Side-chain swaps in a minibinder against a Geothrix DUF3768 protein

The target was a DUF3768 domain-containing protein from Geothrix, possibly one domain of a longer chain. Its site combined a strand, exposed loops and neighboring helices.

Target sequence: MVMITRAGIQNERWRRLLSQEHPVSPLYARLYVTRGVHHHPRGYEALRWLLTCPTQTDDGINPWGDCDMLKVVLDGDTFYLKVDCYARSWGPNEASEDPANDEMTTRVYTCMLAGEY

Starting 75-residue minibinder: MRRIRVYELPGGRLYLRVFVDGVPVPANEYTPEELLRMAEENPDEFFEGSTPEERREIRRFLRRAARRYRRRRRR

Predicted complex (target, then binder):
Amino acid sequence: MVMITRAGIQNERWRRLLSQEHPVSPLYARLYVTRGVHHHPRGYEALRWLLTCPTQTDDGINPWGDCDMLKVVLDGDTFYLKVDCYARSWGPNEASEDPANDEMTTRVYTCMLAGEY
Amino acid sequence: MRRIRVYELPGGRLYLRVFVDGVPVPANEYTPEELLRMAEENPDEFFEGSTPEERREIRRFLRRAARRYRRRRRR
């Protein structure tokens, strides 16, 4: 059993918010889907599942409890939902200095096929 | 029922959220001019599920965003 970090708690909270039809400021969290998922026959289903599924704590996927990767297998294809926690500076892929602090973090969730990882 | 939400990002590009029956579906990031073109070329598809009031507000937003984006690039 992997203990969920403070950052992992926020990663799960914003995932839940992004799964719902209500305003989420893109300064806090954004959701993107790769071309492969967009065109996949099961891509919409995979996205729905990855946004709504229970927290995945498998130490193969979440070894440090950050909840920054989820996966589902549909029709033999593996889909991931990856979370990257960026600083609000929006510079070239600058990581947040404190991912648990939502006021200095922009979370980018990306749904992708395993071959696109 | 399809619903859209549009947000302006720093730098002036637009982030689009699309929902079908309350479920998020694939959407993208666009320049304001790209998104305005989509709204003008296929309005019934683009605004499917939007009330007339929402449609008017979104059109107004897109036009203002496009003007701001052009000014940023011309300075």

The binder's first two strands met the target between Leu18 and Tyr32, while its third lay across residues including the target's Val33, His38, Tyr44 and Leu51. All structures and binding outcomes here were computed, not measured. Each variant was made from, and compared with, the best design so far, called the baseline.

The binder carrying Arg5Val/Tyr7Gly/Leu9Phe/Arg17Ala fell far below the baseline in predicted binding. Binder Arg5, Tyr7 and Leu9 had covered the target's Pro23, Pro26 and Arg30, while Arg17 had hydrogen-bonded to the backbone of target Leu18. No reliable pose emerged, and the four effects could not be separated.

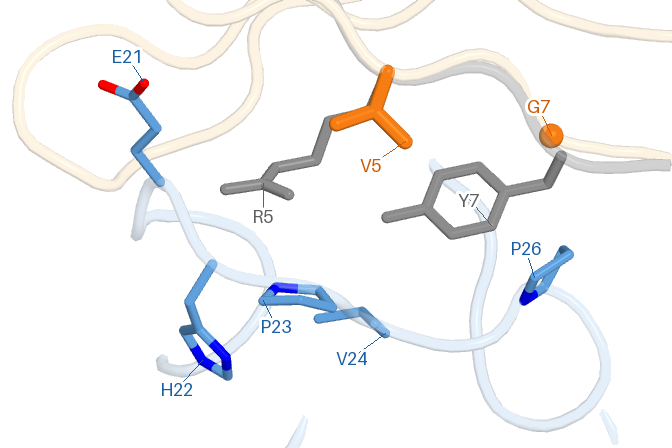
Arg5Val and Tyr7Gly laid onto the earlier pose near target Glu21, Pro23 and Pro26, with old side chains gray, new ones orange and target residues blue. These views use one predicted model apiece and draw its polar contacts as dashes; a bond that most other predictions lack is treated as absent in the text.

For Arg3Met/Tyr15Gln, predicted binding was sharply down. Binder Arg3 had formed a salt bridge with target Glu21, and Tyr15 had rested against target Pro26, Arg30 and Tyr32 while hydrogen-bonding to the Leu31 backbone. Losing the charge, the ring or both may explain why the binder's placement became uncertain.

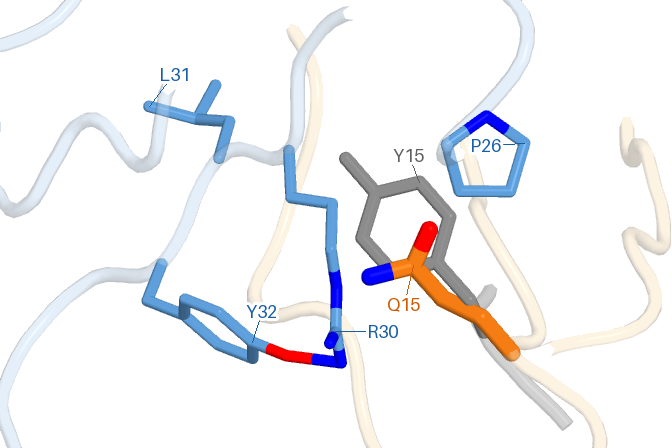
Tyr15Gln beside target Pro26, Arg30, Leu31 and Tyr32.

The Asn28Asp variant was predicted to be a worse binder than the baseline. Binder Asn28 had made no consistent contact and the variant had no dependable pose, so contacts did not explain the loss.

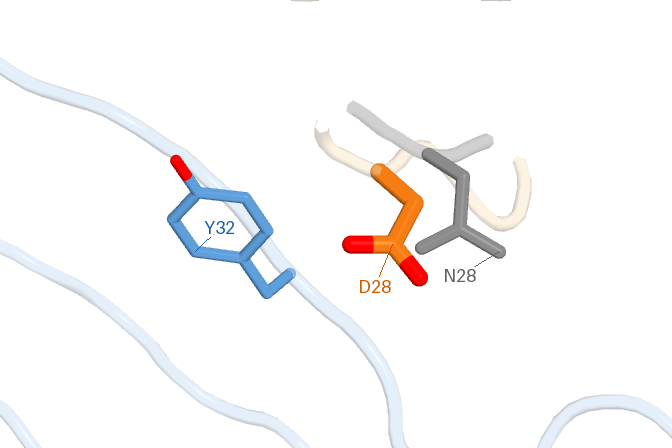
Asn28Asp near target Tyr32.

Arg17Ala alone was strongly unfavorable for modelled binding. Alanine's side chain cannot replace arginine's hydrogen bond to the backbone of target Leu18, and no convincing complex remained. This swap could have been enough to sink the first variant.

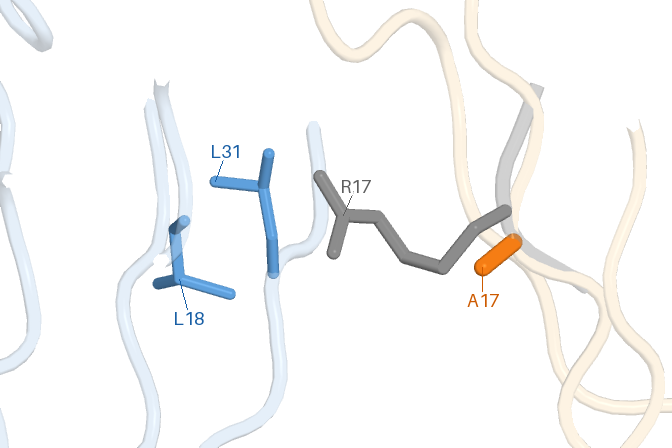
Arg17Ala beside target Leu18 and Leu31.

The predicted affinity of Arg3Gln/Arg5Gln/Tyr7Lys/Phe19Tyr came out far behind the baseline. The original side chains had lined the target loop at Gln20, Glu21, Pro23 and Pro26. The pose became unreliable, perhaps through loss of the salt bridge or of aromatic packing against proline.

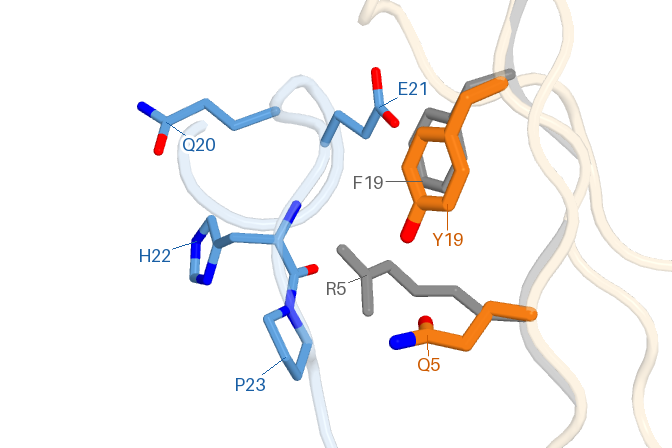
Arg5Gln and Phe19Tyr laid onto the earlier pose near target Gln20 through Pro23.

The binder with Tyr7Arg/Leu9Ile/Pro10Ala/Arg17Lys greatly underperformed the baseline in predicted binding. Binder Tyr7 and Leu9 had met target Pro26, and Pro10 had met target Leu27 and Trp90. Lysine kept the charge at position 17 but may have missed arginine's hydrogen bond, although four swaps and no trustworthy pose left the cause open.

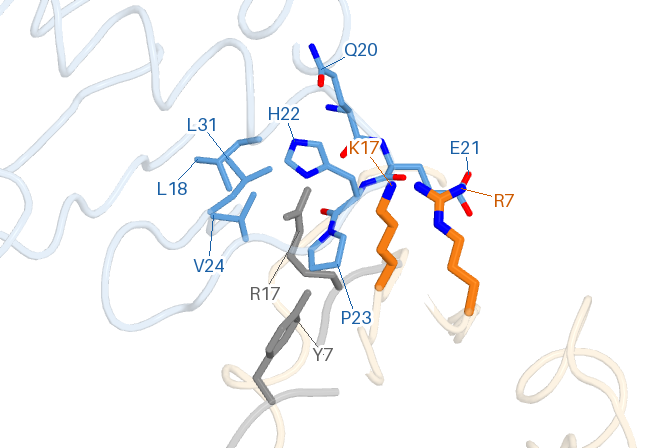
Arg17Lys and Tyr7Arg laid onto the earlier pose near target Leu18, Pro23, Val24 and Leu31.

With Pro26Glu, predicted binding was up. In the binder's third strand, proline had leaned on target Val33, His38 and Tyr44, whereas glutamate hydrogen-bonded to His38. Binder Ala27 gained packing against target Leu31 and a backbone-to-backbone hydrogen bond with Val33, and binder Arg17 gained packing against target Leu18. Removing proline's constraint probably let the strand pair better with the target's. This became the baseline.

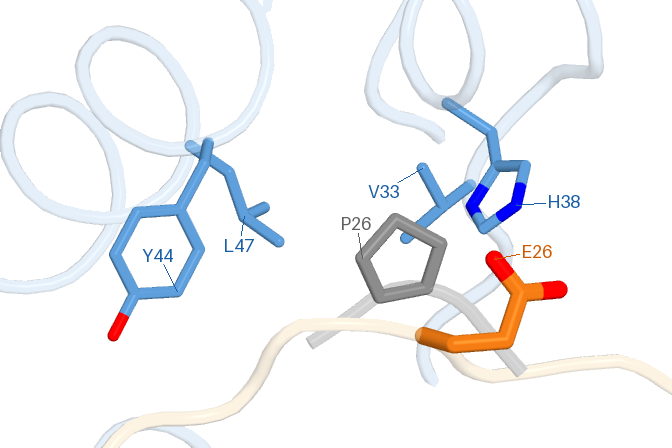
Pro26Glu among target Val33, His38, Tyr44 and Leu47.

Asn28Asp/Asn42Tyr was predicted to bind about as well as the baseline. Binder residue 28 only grazed the target strand in either form, and loop residue 42 made no lasting contact. Neither swap was kept at this step.

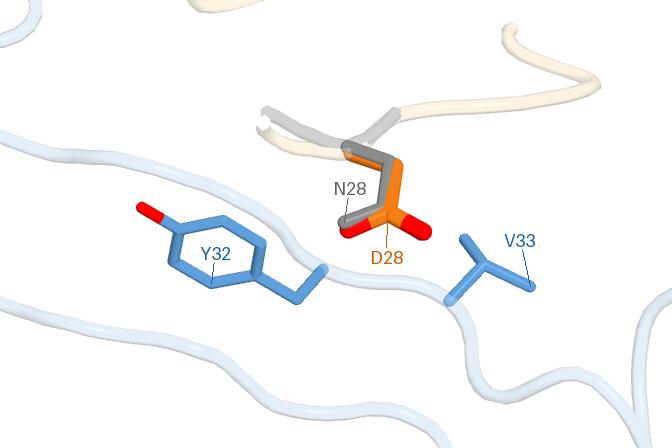
Asn28Asp near target Tyr32 and Val33.

Glu26Asp/Asn42Tyr was favorable for predicted binding. Binder Asp26 packed against target His38 in place of glutamate's hydrogen bond, while Tyr42 again had no steady partner. The shorter acid may have fitted better, though it was not tested alone. Both swaps entered the baseline.

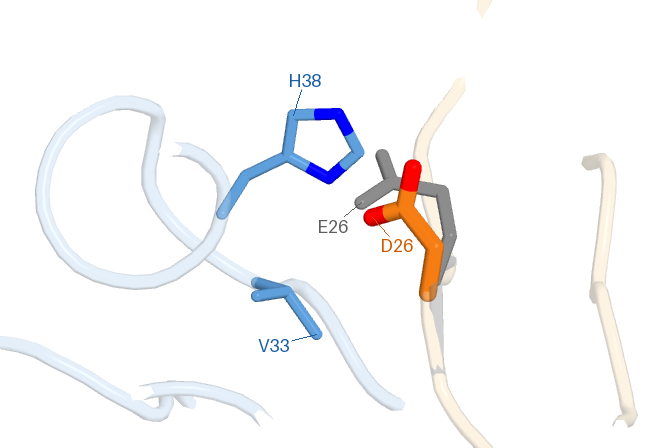
Glu26Asp beside target Val33 and His38.

The modelled affinity of Asn28Asp, set against this new baseline, came out about even. Aspartate traded glancing contacts with the target strand for a salt bridge to target Arg35. Surface charge pairs often barely repay the cost of shedding water, which may have applied here. The baseline stood.

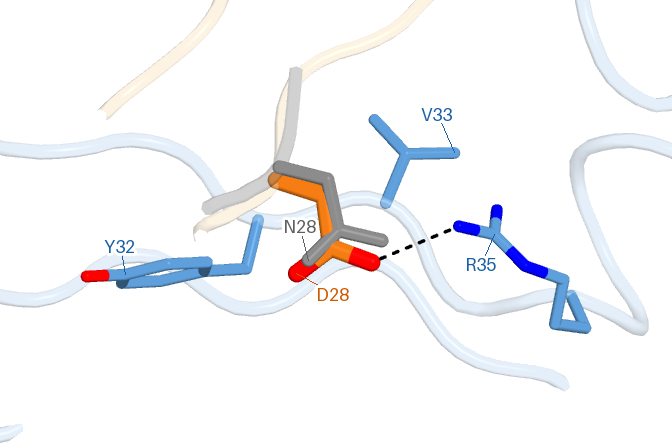
Asn28Asp with target Tyr32, Val33 and Arg35.

The binder carrying Ala27Tyr fell far short of the baseline in predicted binding. Alanine had tucked against target Leu31 with its backbone bonded to Val33. The variant lacked a credible pose, suggesting too little room for a ring where the strands met.

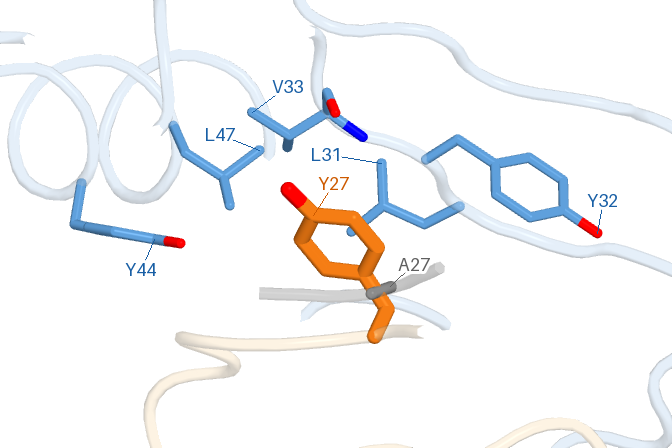
Ala27Tyr among target Leu31, Val33, Tyr44 and Leu47.

For Phe19Gln/Asp26Gln, computed binding dropped steeply. Binder Phe19 had lain against target Glu21, and Asp26 against target His38. The glutamines removed an aromatic face and a negative charge, and either loss could have unsettled the pose.

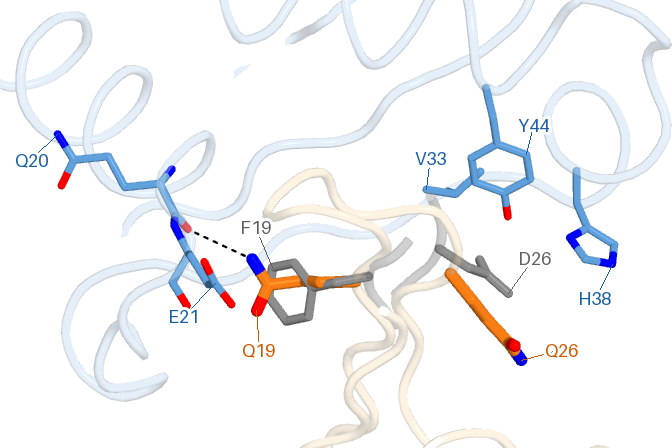
Phe19Gln and Asp26Gln with target Gln20, Glu21, Val33, His38 and Tyr44.

Arg3Phe/Val20Ile was a worse predicted binder than the baseline. Binder Phe3 still touched target Glu21 but could not form the salt bridge, and Ile20 lost valine's faint contact with target Tyr44. The missing charge was a plausible but unproven cause.

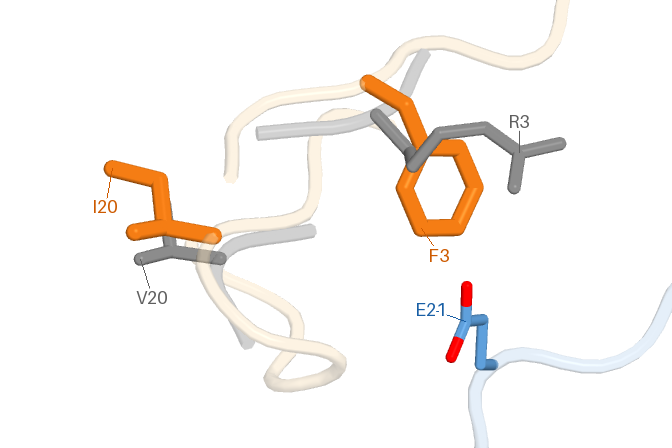
Arg3Phe and Val20Ile with target Glu21.

Tyr15Gly/Glu29Asp was highly unfavorable for predicted binding. Both original binder residues had pressed against target Tyr32, with Glu29 also hydrogen-bonding to it. Glycine removed the tyrosine's broad packing surface, and aspartate may have been too short to reach. No reliable arrangement remained.

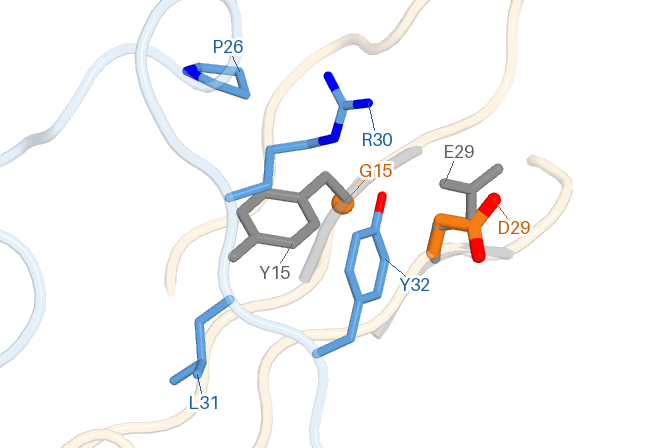
Tyr15Gly and Glu29Asp laid onto the earlier pose near target Pro26, Arg30, Leu31 and Tyr32.

The expected affinity of Ala27Lys came out far behind the baseline. Alanine's fit against target Leu31 gave way to an uncertain pose, as it had with tyrosine. The similar effect of two chemically different large residues pointed to size as the problem.

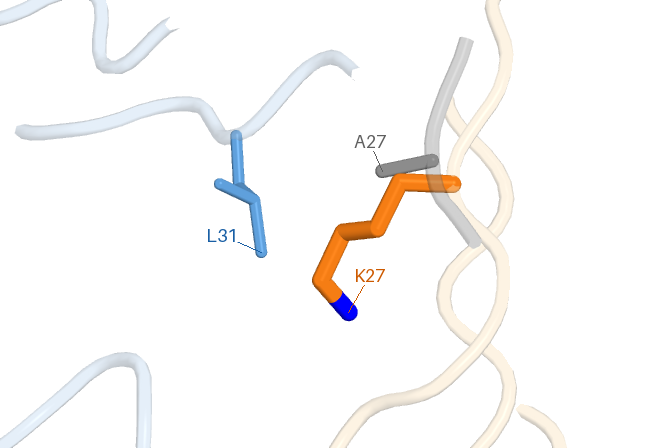
Ala27Lys beside target Leu31.

The binder with Pro10Met trailed the baseline widely in modelled binding. This loop proline had nestled against target Leu27 and Trp90. Methionine is also hydrophobic, yet gave no dependable pose, so proline's compact ring or its control of loop shape probably mattered.

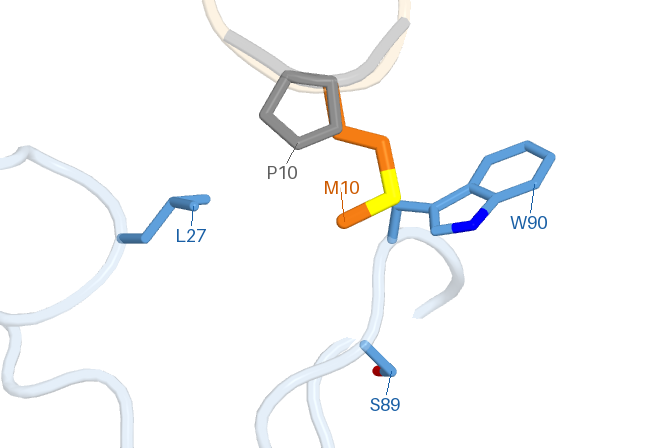
Pro10Met laid onto the earlier pose near target Leu27, Ser89 and Trp90.

With Arg17Phe/Pro24Phe, predicted binding was far lower. Binder Phe17 could not supply the side-chain hydrogen bond to target Leu18, and Phe24 added bulk where proline had met target Ser19 and Leu51. The pose was unresolved, as in every variant lacking Arg17, so the effect at position 24 remained unknown.

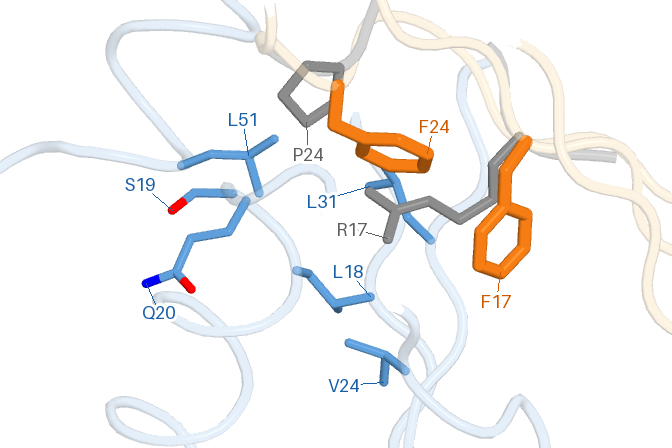
Pro24Phe and Arg17Phe laid onto the earlier pose near target Leu18, Ser19, Leu31 and Leu51.

Val6Ile/Leu14Val/Asn28Asp/Ala66Val was predicted to be a better binder than the baseline. Binder positions 6 and 14, in strands, and 66, in a helix, had no persistent target contact before or after. Asp28 skimmed the target strand as asparagine had, and now brushed target Arg35 too. These contacts did not explain the gain, though packing within the binder may have changed. All four swaps were carried forward.

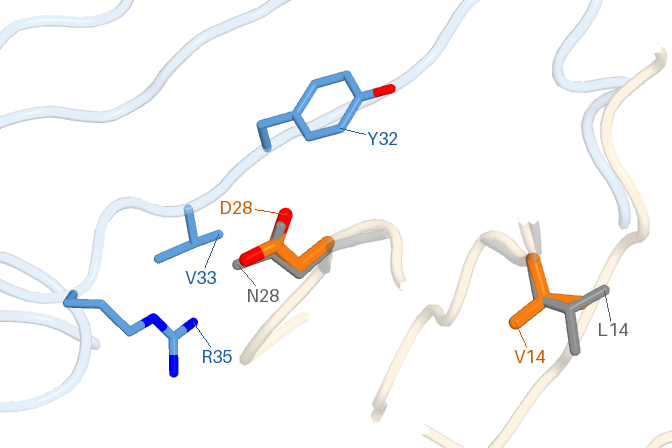
Asn28Asp and Leu14Val with target Tyr32, Val33 and Arg35.

Glu29Leu was very unfavorable for computed binding. Binder Glu29 had both packed against and hydrogen-bonded to target Tyr32. Leucine could offer only packing and yielded no convincing pose, suggesting that the polar interaction mattered.

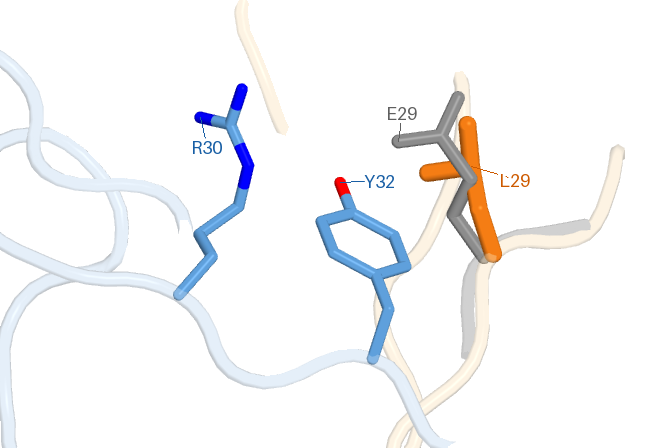
Glu29Leu laid onto the earlier pose near target Arg30 and Tyr32.

The best design overall carried Val6Ile/Leu14Val/Pro26Asp/Asn28Asp/Asn42Tyr/Ala66Val relative to the start and was predicted to bind far better. In its confidently modelled interface, binder Asp26 touched target His38 and formed a salt bridge with Arg35, while binder Arg3 retained only packing against target Glu21.

Final sequence: MRRIRIYELPGGRVYLRVFVDGVPVDADEYTPEELLRMAEEYPDEFFEGSTPEERREIRRFLRRAVRRYRRRRRR

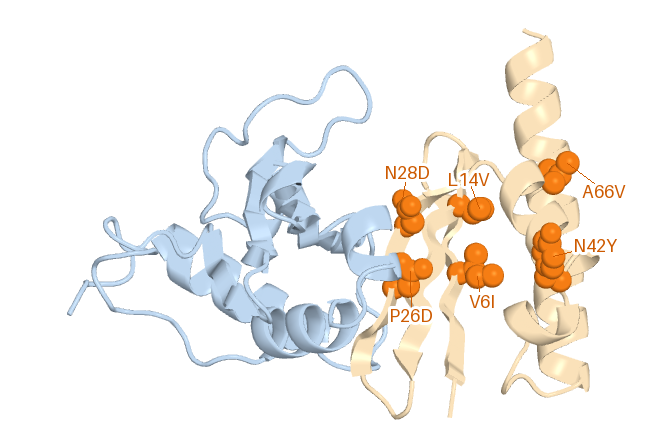
The final complex, with the target pale blue, the binder pale orange and side chains that differ from the start as orange spheres.

The predictions favored a binder whose third strand could pair with the target backbone at Val33. That meant a small residue, alanine, at binder position 27 and an acid in place of proline at 26, facing target His38 and Arg35. Single swaps also supported arginine at 17 for the target's Leu18 backbone, proline at 10 against its Leu27 and Trp90, and glutamate at 29 for its Tyr32. Combined swaps suggested, less firmly, keeping binder Arg3 and the aromatic rings at 7, 15 and 19. The predictions disfavored bulk at 27, truncation at 17, a flexible chain at 10 and a purely hydrophobic side chain at 29, while an acid at 28 brought no gain by itself.